Fitting a nanobody to flagellar assembly factor FliW

A proline sits at the end of a strand in FliW from Pirellulaceae, offering a rigid, nonpolar ring just before the chain turns into an acidic loop. Our starting nanobody is modelled against this ring and the strands and loops around it.

The target: MRIDTQRFGTITLDQDQLFLFPGGLVGMETLRAWALLPDPDNASVAWLQSASRGDRALPLISPRAFFEGYRVQVSQRELAALHLKPGAELYVLTTIAGHSGQLTTNLRSPIVLNLNRRLGCQVITENDHPVRHPLRSLTAKPARPAAVPTSILSASQPPIRRAA

The starting binder: QVQLQESGGGLVQAGGSLRLSCAASGRTSSINAMGWFRQAPGKEREFVTAISTPGGRTNYADSVKGRFTISRDNAKNTAYLQMNSLKPEDTAVYYCAGGLLSYSGNIDDYDYWGQGTQVTVSS

Predicted structure:
Amino acid sequence: MRIDTQRFGTITLDQDQLFLFPGGLVGMETLRAWALLPDPDNASVAWLQSASRGDRALPLISPRAFFEGYRVQVSQRELAALHLKPGAELYVLTTIAGHSGQLTTNLRSPIVLNLNRRLGCQVITENDHPVRHPLRSLTAKPARPAAVPTSILSASQPPIRRAA
Amino acid sequence: QVQLQESGGGLVQAGGSLRLSCAASGRTSSINAMGWFRQAPGKEREFVTAISTPGGRTNYADSVKGRFTISRDNAKNTAYLQMNSLKPEDTAVYYCAGGLLSYSGNIDDYDYWGQGTQVTVSS
């Protein structure tokens, strides 16, 4: 499919490049089809681009590349939209906000992707993570050897009954 | 669910050239960036270069700029590293790496790894 985007010009997307967000994103709940695109100038930044609205895109980082020990603790109920199966490959991304020199990333409401199913959701962590965590630089530092995303699997603890 | 296989390593004299290949198989739609890292004995694994699938954006470590060129054949799911003007300092095991989206120099952006291929540059 072809889409005219404000940021990337006209792009062509294959069906297998899309992620479906059944609940959309916070503030954009009706936009459900999104593509991940690299930033043309910053190799550590990606964009979540709406496949239906060319003027809607969110800048993202991989928080594990910037922050040692970042963990996402959520109930399996919050991950239900991801249709998890054994062996699921999960990926965690956080949005960037602010201005040059004063950038922040939202560690409280990460985006979680099921790579095998190409599904996504935005969740609110049970941990006390800040919404506006400072980013000193968009150049990530290696914190350790290549790591499997670790915090999503620990979030598979029994669901918290909200109405309890 | 992605396997990466390097080939093309070997022994070469300083000033010579080698071309490495990395073939991806399995669920290759999960790879939108491919690259190389290298590790010399007693040193940490370091970034060499990477390429993104959309648009073919490239990133090079300063130590290899102008000498190394990365490219990708999307139909074959294969990345290539052309290494020219090789120096003894380039001697290392070269690891192919694959990631979802970022072509950065950060090792933590890469989720899939090959077994490595030895490159040896003699004086």

Numbering runs sequentially along each chain, with no antibody scheme. Every structure and outcome here comes from computer prediction, and none is measured.

At the start, the binder's CDR2 loop rests on that proline, Pro38, and its neighbour Pro40. CDR1 lies near the target's Asp16 and Asn116, while CDR3 stretches from a nonpolar patch around Leu36 and Tyr91 to the charged Arg64. Each mutant makes one swap in the best design so far and is compared with it.

Problem: Is the P54V mutant predicted to bind worse than the starting design?

Solution: Yes, it is worse. The binder's Pro54, in CDR2, lies against the target's Pro38, and with valine the model finds no reliable placement. Valine is nonpolar too, so the loss may come from giving up proline's shape or its restraint on the loop.

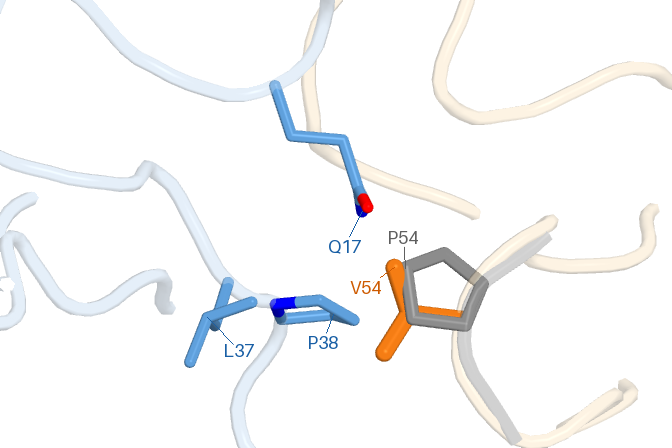
P54V near the target's Leu37 and Pro38, with the old side chain gray, the new one orange and target residues blue. Throughout, dashed lines are the polar contacts of just the one model drawn; a bond that most other predictions lack is treated as absent in the text.

Problem: In what direction, if any, would R57E move predicted binding?

Solution: Downward. Arg57 in CDR2 touches the target's Pro40, whereas the glutamate mutant has no dependable pose. Pro40 is flanked by Asp39 and Asp41, so a negative charge may be unwelcome here.

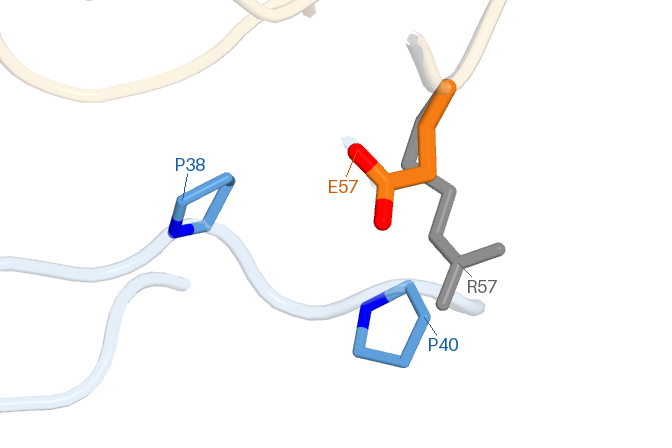
R57E beside the target's Pro38 and Pro40.

Problem: What is the expected impact of Y112V on binding strength?

Solution: It decreases. Tyr112, at the end of CDR3, leans on the target's Glu89 and hydrogen bonds to it. The valine mutant cannot be placed with confidence, plausibly because a short, nonpolar side chain offers that carboxylate nothing.

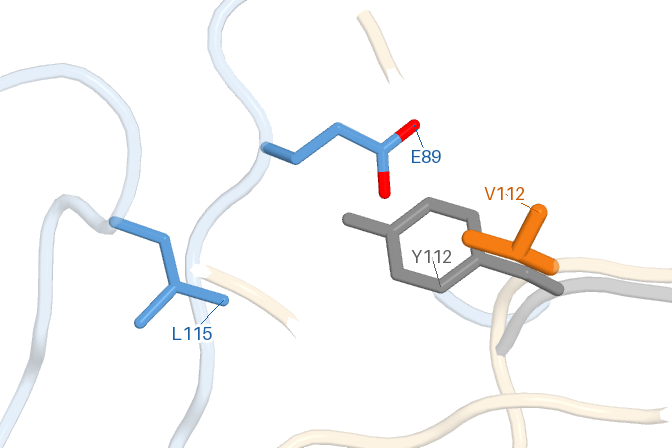
Y112V with the target's Glu89 and Leu115.

Problem: Does D108R affect how the binder is modelled to bind?

Solution: It seems to: binding improves. Asp108 in CDR3 hydrogen bonds to the target's Arg64 through its own backbone. Arginine instead forms a salt bridge with the target's Glu68, so trading a negative charge for a long, positive side chain probably suits this spot. The binder's Leu101 also shifts from the target's Leu93 toward Leu37 and Pro38. D108R is carried forward.

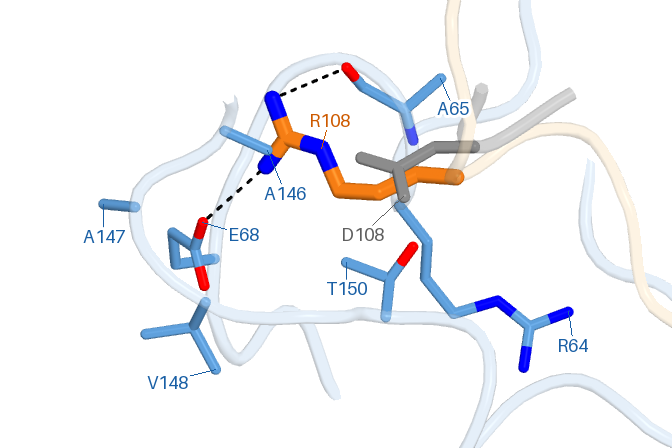
D108R near the target's Arg64, Ala65 and Glu68.

Problem: Does Y103V leave predicted binding unchanged?

Solution: No, it drops sharply. Tyr103 in CDR3 covers the target's Pro38 and Ala43, hydrogen bonds to the backbone of Asp39, and pairs backbone to backbone with Ala43. Valine leaves the pose unresolved. It likely lacks the reach to span this loop, and it has no hydroxyl.

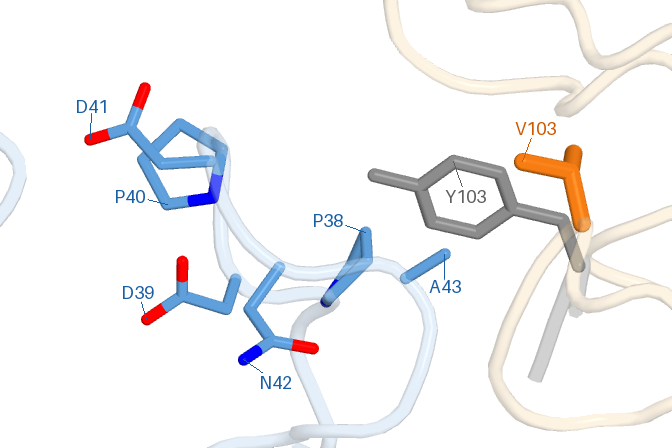
Y103V against the target's loop from Pro38 to Ala43.

Problem: Can the S104W mutant out-bind the best design so far in the model?

Solution: No, it falls far short. Ser104 in CDR3 nestles against the target's Ala43 and Ser44, sharing a backbone hydrogen bond with Ala43. No trustworthy complex emerges with tryptophan, which is probably too bulky where the chains run so close.

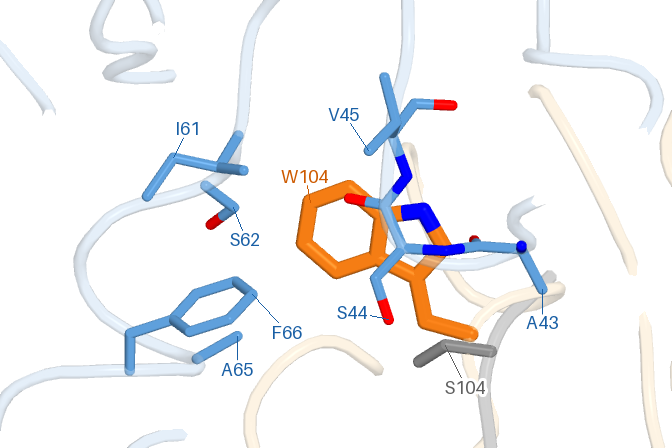
S104W laid onto the earlier design's pose, near the target's Ala43, Ser44 and Ser62.

Problem: Is the R57S mutant predicted to bind worse than the best design so far?

Solution: No, it is better. Serine keeps the CDR2 contact that arginine makes with the target's Pro40, while the binder's Leu101 loses touch with Leu37. These contacts don't explain the gain. Together with R57E, the result suggests that a small, neutral residue suits this position better than a long one of either charge. R57S is kept.

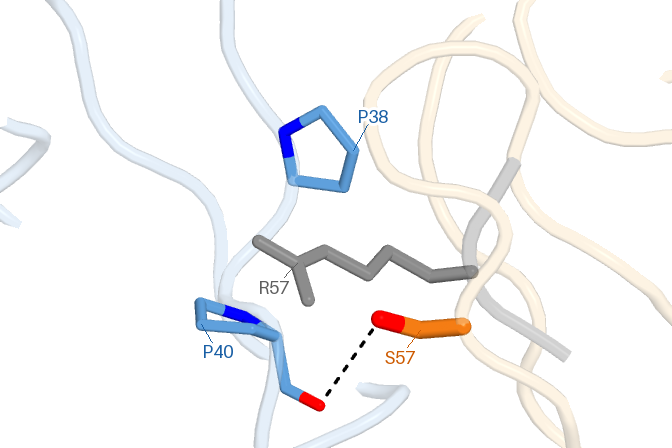
R57S beside the target's Pro38 and Pro40.

Problem: Which way, if any, would S29D move computed binding?

Solution: Steeply downward. Ser29 in CDR1 rests against the target's Asp16. Aspartate gives up that contact and makes a backbone hydrogen bond to the target's Arg118. Repulsion from Asp16 is a plausible cause, and new contacts from the binder's Arg45 and Ile107 to the target's Pro145 do not make up the loss.

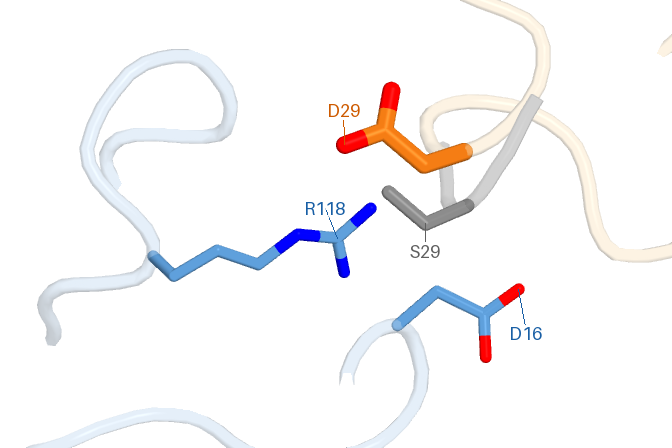
S29D with the target's Asp16 and Arg118.

Problem: What does Y103N do to predicted binding strength?

Solution: It decreases greatly. By now the CDR3 residue Tyr103 hydrogen bonds to the target's backbone at both Asp39 and Pro40, while still covering Pro38 and Ala43. Asparagine, like valine, gives no convincing pose. Neither a smaller polar nor a smaller nonpolar residue substitutes, which points to tyrosine's length and ring.

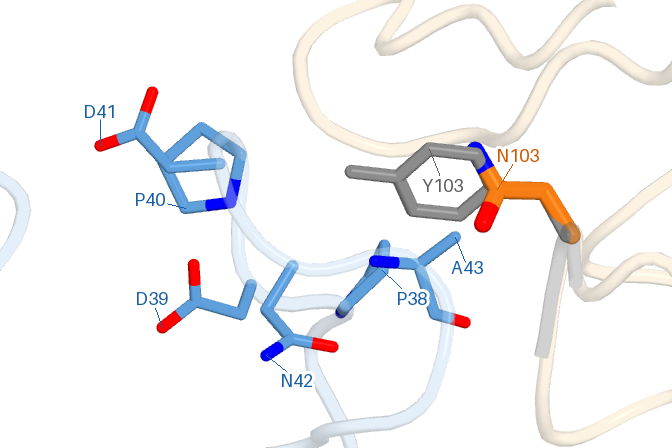
Y103N laid onto the earlier design's pose, along the target's Pro38 to Ala43.

Problem: Does N106D affect modelled binding?

Solution: It seems to: binding weakens. Asn106 in CDR3 hydrogen bonds to the backbone of the target's Ala65 and Lys141, and touches Pro142. Aspartate is left touching just Ala143, though the binder's Arg108 picks up Ala65. The likely reason is that asparagine's amide can donate hydrogen bonds to backbone carbonyls and a carboxylate cannot.

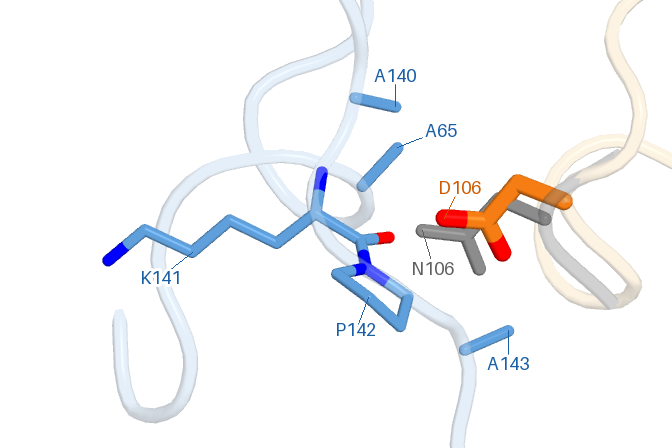
N106D among the target's Ala65, Lys141, Pro142 and Ala143.

Problem: Is binding expected to stay unchanged with S104T?

Solution: No, it goes down. Threonine still touches the target's Ala43 and Ser44, but serine's backbone hydrogen bond to Ala43 disappears. The binder's Ser102 also loses its hydrogen bond to Ala43, and its Asn59 loses contact there. As with tryptophan, crowding is the likely cause: even an extra methyl seems too much for this part of CDR3.

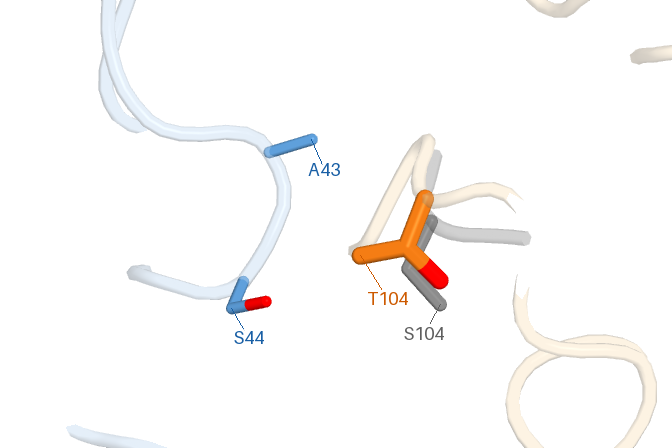
S104T against the target's Ala43 and Ser44.

Problem: Is the S52Y mutant predicted to out-bind the best design so far?

Solution: No, it trails by a wide margin. Ser52 in CDR2 sits against the target's Pro38, and with tyrosine the model cannot settle on a complex. Aromatic rings often stack well on proline, but the binder's Pro54, Leu101 and Tyr103 already gather here and may leave no room.

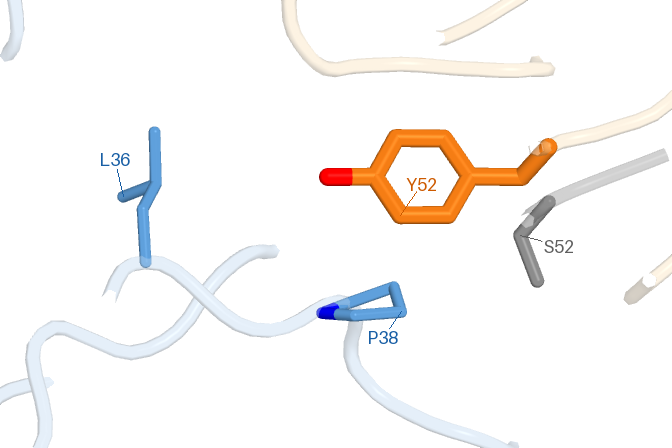
S52Y near the target's Leu36 and Pro38.

Problem: Is the Y112R mutant worse than the best design so far at computed binding?

Solution: No, it is about equivalent. Arginine replaces this CDR3 tyrosine's hydrogen bond to the target's Glu89 with a salt bridge. The binder's Arg27, Ser29 and Asn32 gain polar contacts with the target's Asp16, Asp14 and Leu36 backbone, respectively, but its Arg108 and Asp111 lose their bonds to Arg64. The changes may cancel. Unlike valine, both tyrosine and arginine can reach and bond to Glu89. Tyr112 stays.

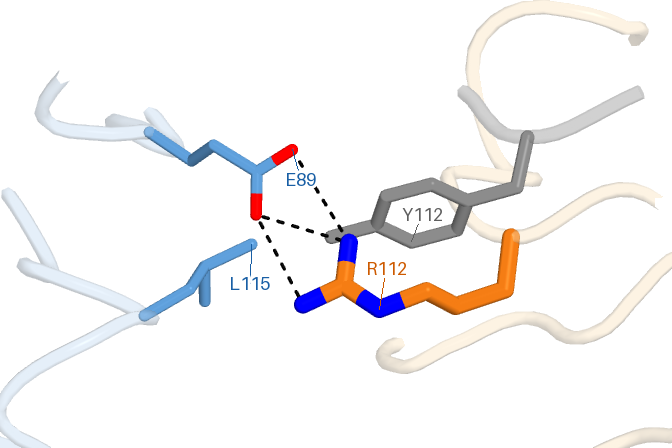
Y112R with the target's Glu89 and Leu115.

Problem: In what direction, if any, would S102F move predicted binding?

Solution: Strongly upward. Ser102 in CDR3 hydrogen bonds to the backbone of the target's Ala43. Phenylalanine trades that bond for contact with Ser44, Val45, Ala46, Ile61, Ser62 and Leu93, apparently filling a largely nonpolar hollow that serine leaves empty. The binder's Leu101 regains the target's Leu37, while its Leu100 lets go of Leu36. S102F joins the best design so far.

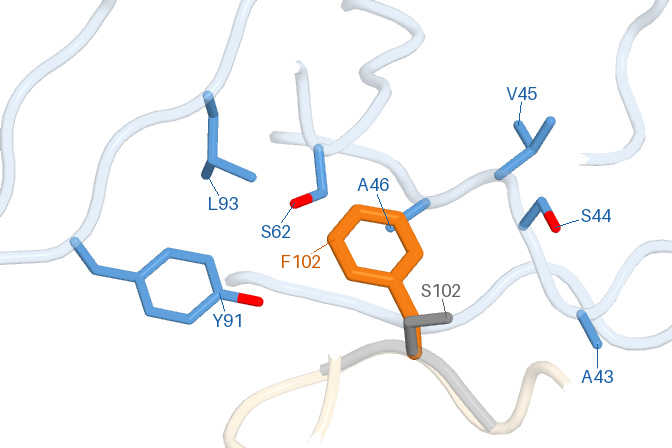
S102F among the target's Ser44, Val45, Ala46, Ser62 and Leu93.

Problem: What is the modelled impact of R108G on binding strength?

Solution: It decreases. In the current design, CDR3's Arg108 lies along the target's Arg64, hydrogen bonds with it and forms a salt bridge to Glu68. Glycine holds no lasting contact. This suggests that arginine contributes something of its own, beyond removing the original aspartate's charge.

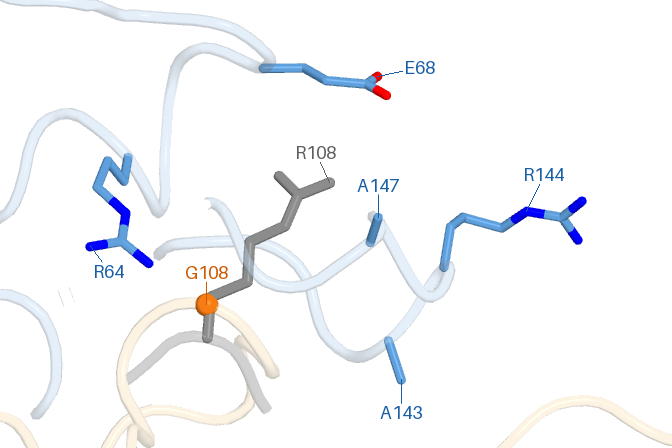
R108G near the target's Arg64 and Glu68.

Problem: Does D111Y affect predicted binding?

Solution: It seems to: binding weakens. Asp111 in CDR3 forms a salt bridge with the target's Arg64, which tyrosine exchanges for contact with the target's Tyr91. The binder's Arg108 also loses a backbone hydrogen bond to Arg64, and its Arg27 ends up close to the like-charged Arg118 of the target. The aromatic contact appears to be a poor trade for the charge pair.

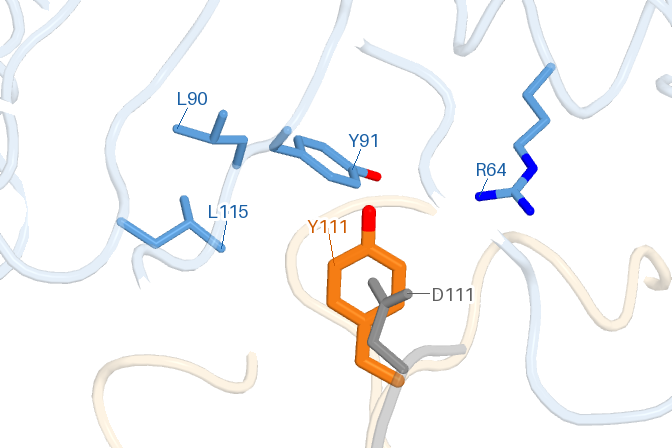
D111Y with the target's Arg64 and Tyr91.

Problem: Does S30T leave computed binding unchanged?

Solution: Yes, essentially. Serine and threonine at this CDR1 position both only graze the target's Leu115 and Arg118, so the added methyl probably has little to gain or disturb. Ser30 stays.

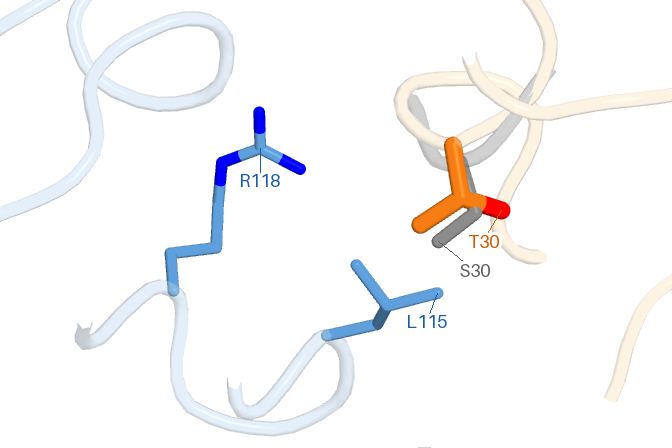
S30T near the target's Leu115 and Arg118.

Problem: Can the L100I mutant out-bind the best design so far in the model?

Solution: No, it roughly ties. Isoleucine meets the target's Tyr91 and Leu115 just as CDR3's Leu100 does, while the binder's Leu101 moves from Leu37 to Tyr91. This patch seems to accept either branching pattern. Leu100 stays.

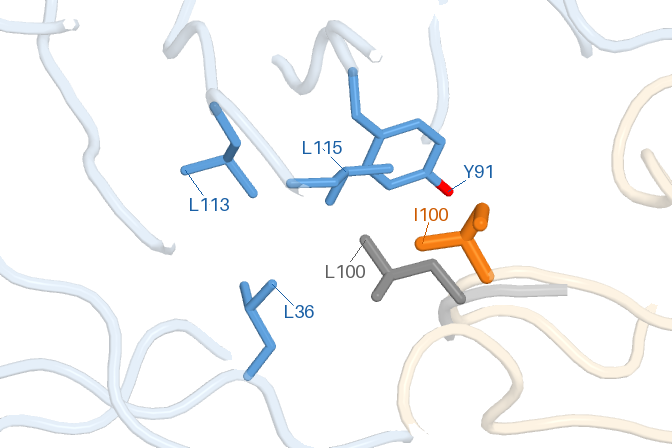
L100I near the target's Leu36, Tyr91 and Leu115.

The best design overall carries D108R, R57S and S102F. It is predicted to bind far better than the start, with a confidently modelled interface.

Its sequence: QVQLQESGGGLVQAGGSLRLSCAASGRTSSINAMGWFRQAPGKEREFVTAISTPGGSTNYADSVKGRFTISRDNAKNTAYLQMNSLKPEDTAVYYCAGGLLFYSGNIRDYDYWGQGTQVTVSS

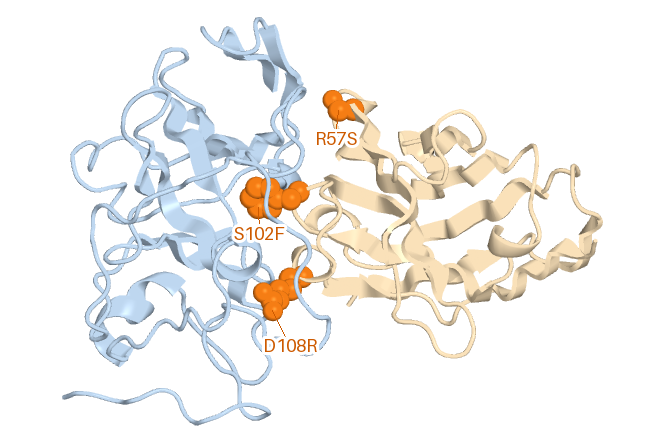
The final complex, with the target pale blue, the binder pale orange and the side chains changed by R57S, S102F and D108R as orange spheres.

So what does FliW want from a binder? The predictions favor a nonpolar CDR3 core: phenylalanine at 102 against the target's Val45, Ile61 and Leu93, leucine or isoleucine at 100 against Tyr91 and Leu115, and tyrosine at 103 across the Pro38 loop. The binder's Leu101 belongs to this core too, though it is never swapped. Close to the target's Pro38, Pro40 and Ala43, they favor compact binder residues, with serine at 52, 57 and 104 and proline at 54.

Around that core, the predictions favor matched polar partners: the binder's Asn106 for the target's backbone, Arg108 for Glu68, Asp111 for Arg64, and tyrosine or arginine at 112 for Glu89. They disfavor extra bulk at binder positions 52 and 104, shorter side chains at 103 and 108, valine at 54 or 112, and negative charge at 29, 57, 106 or 108.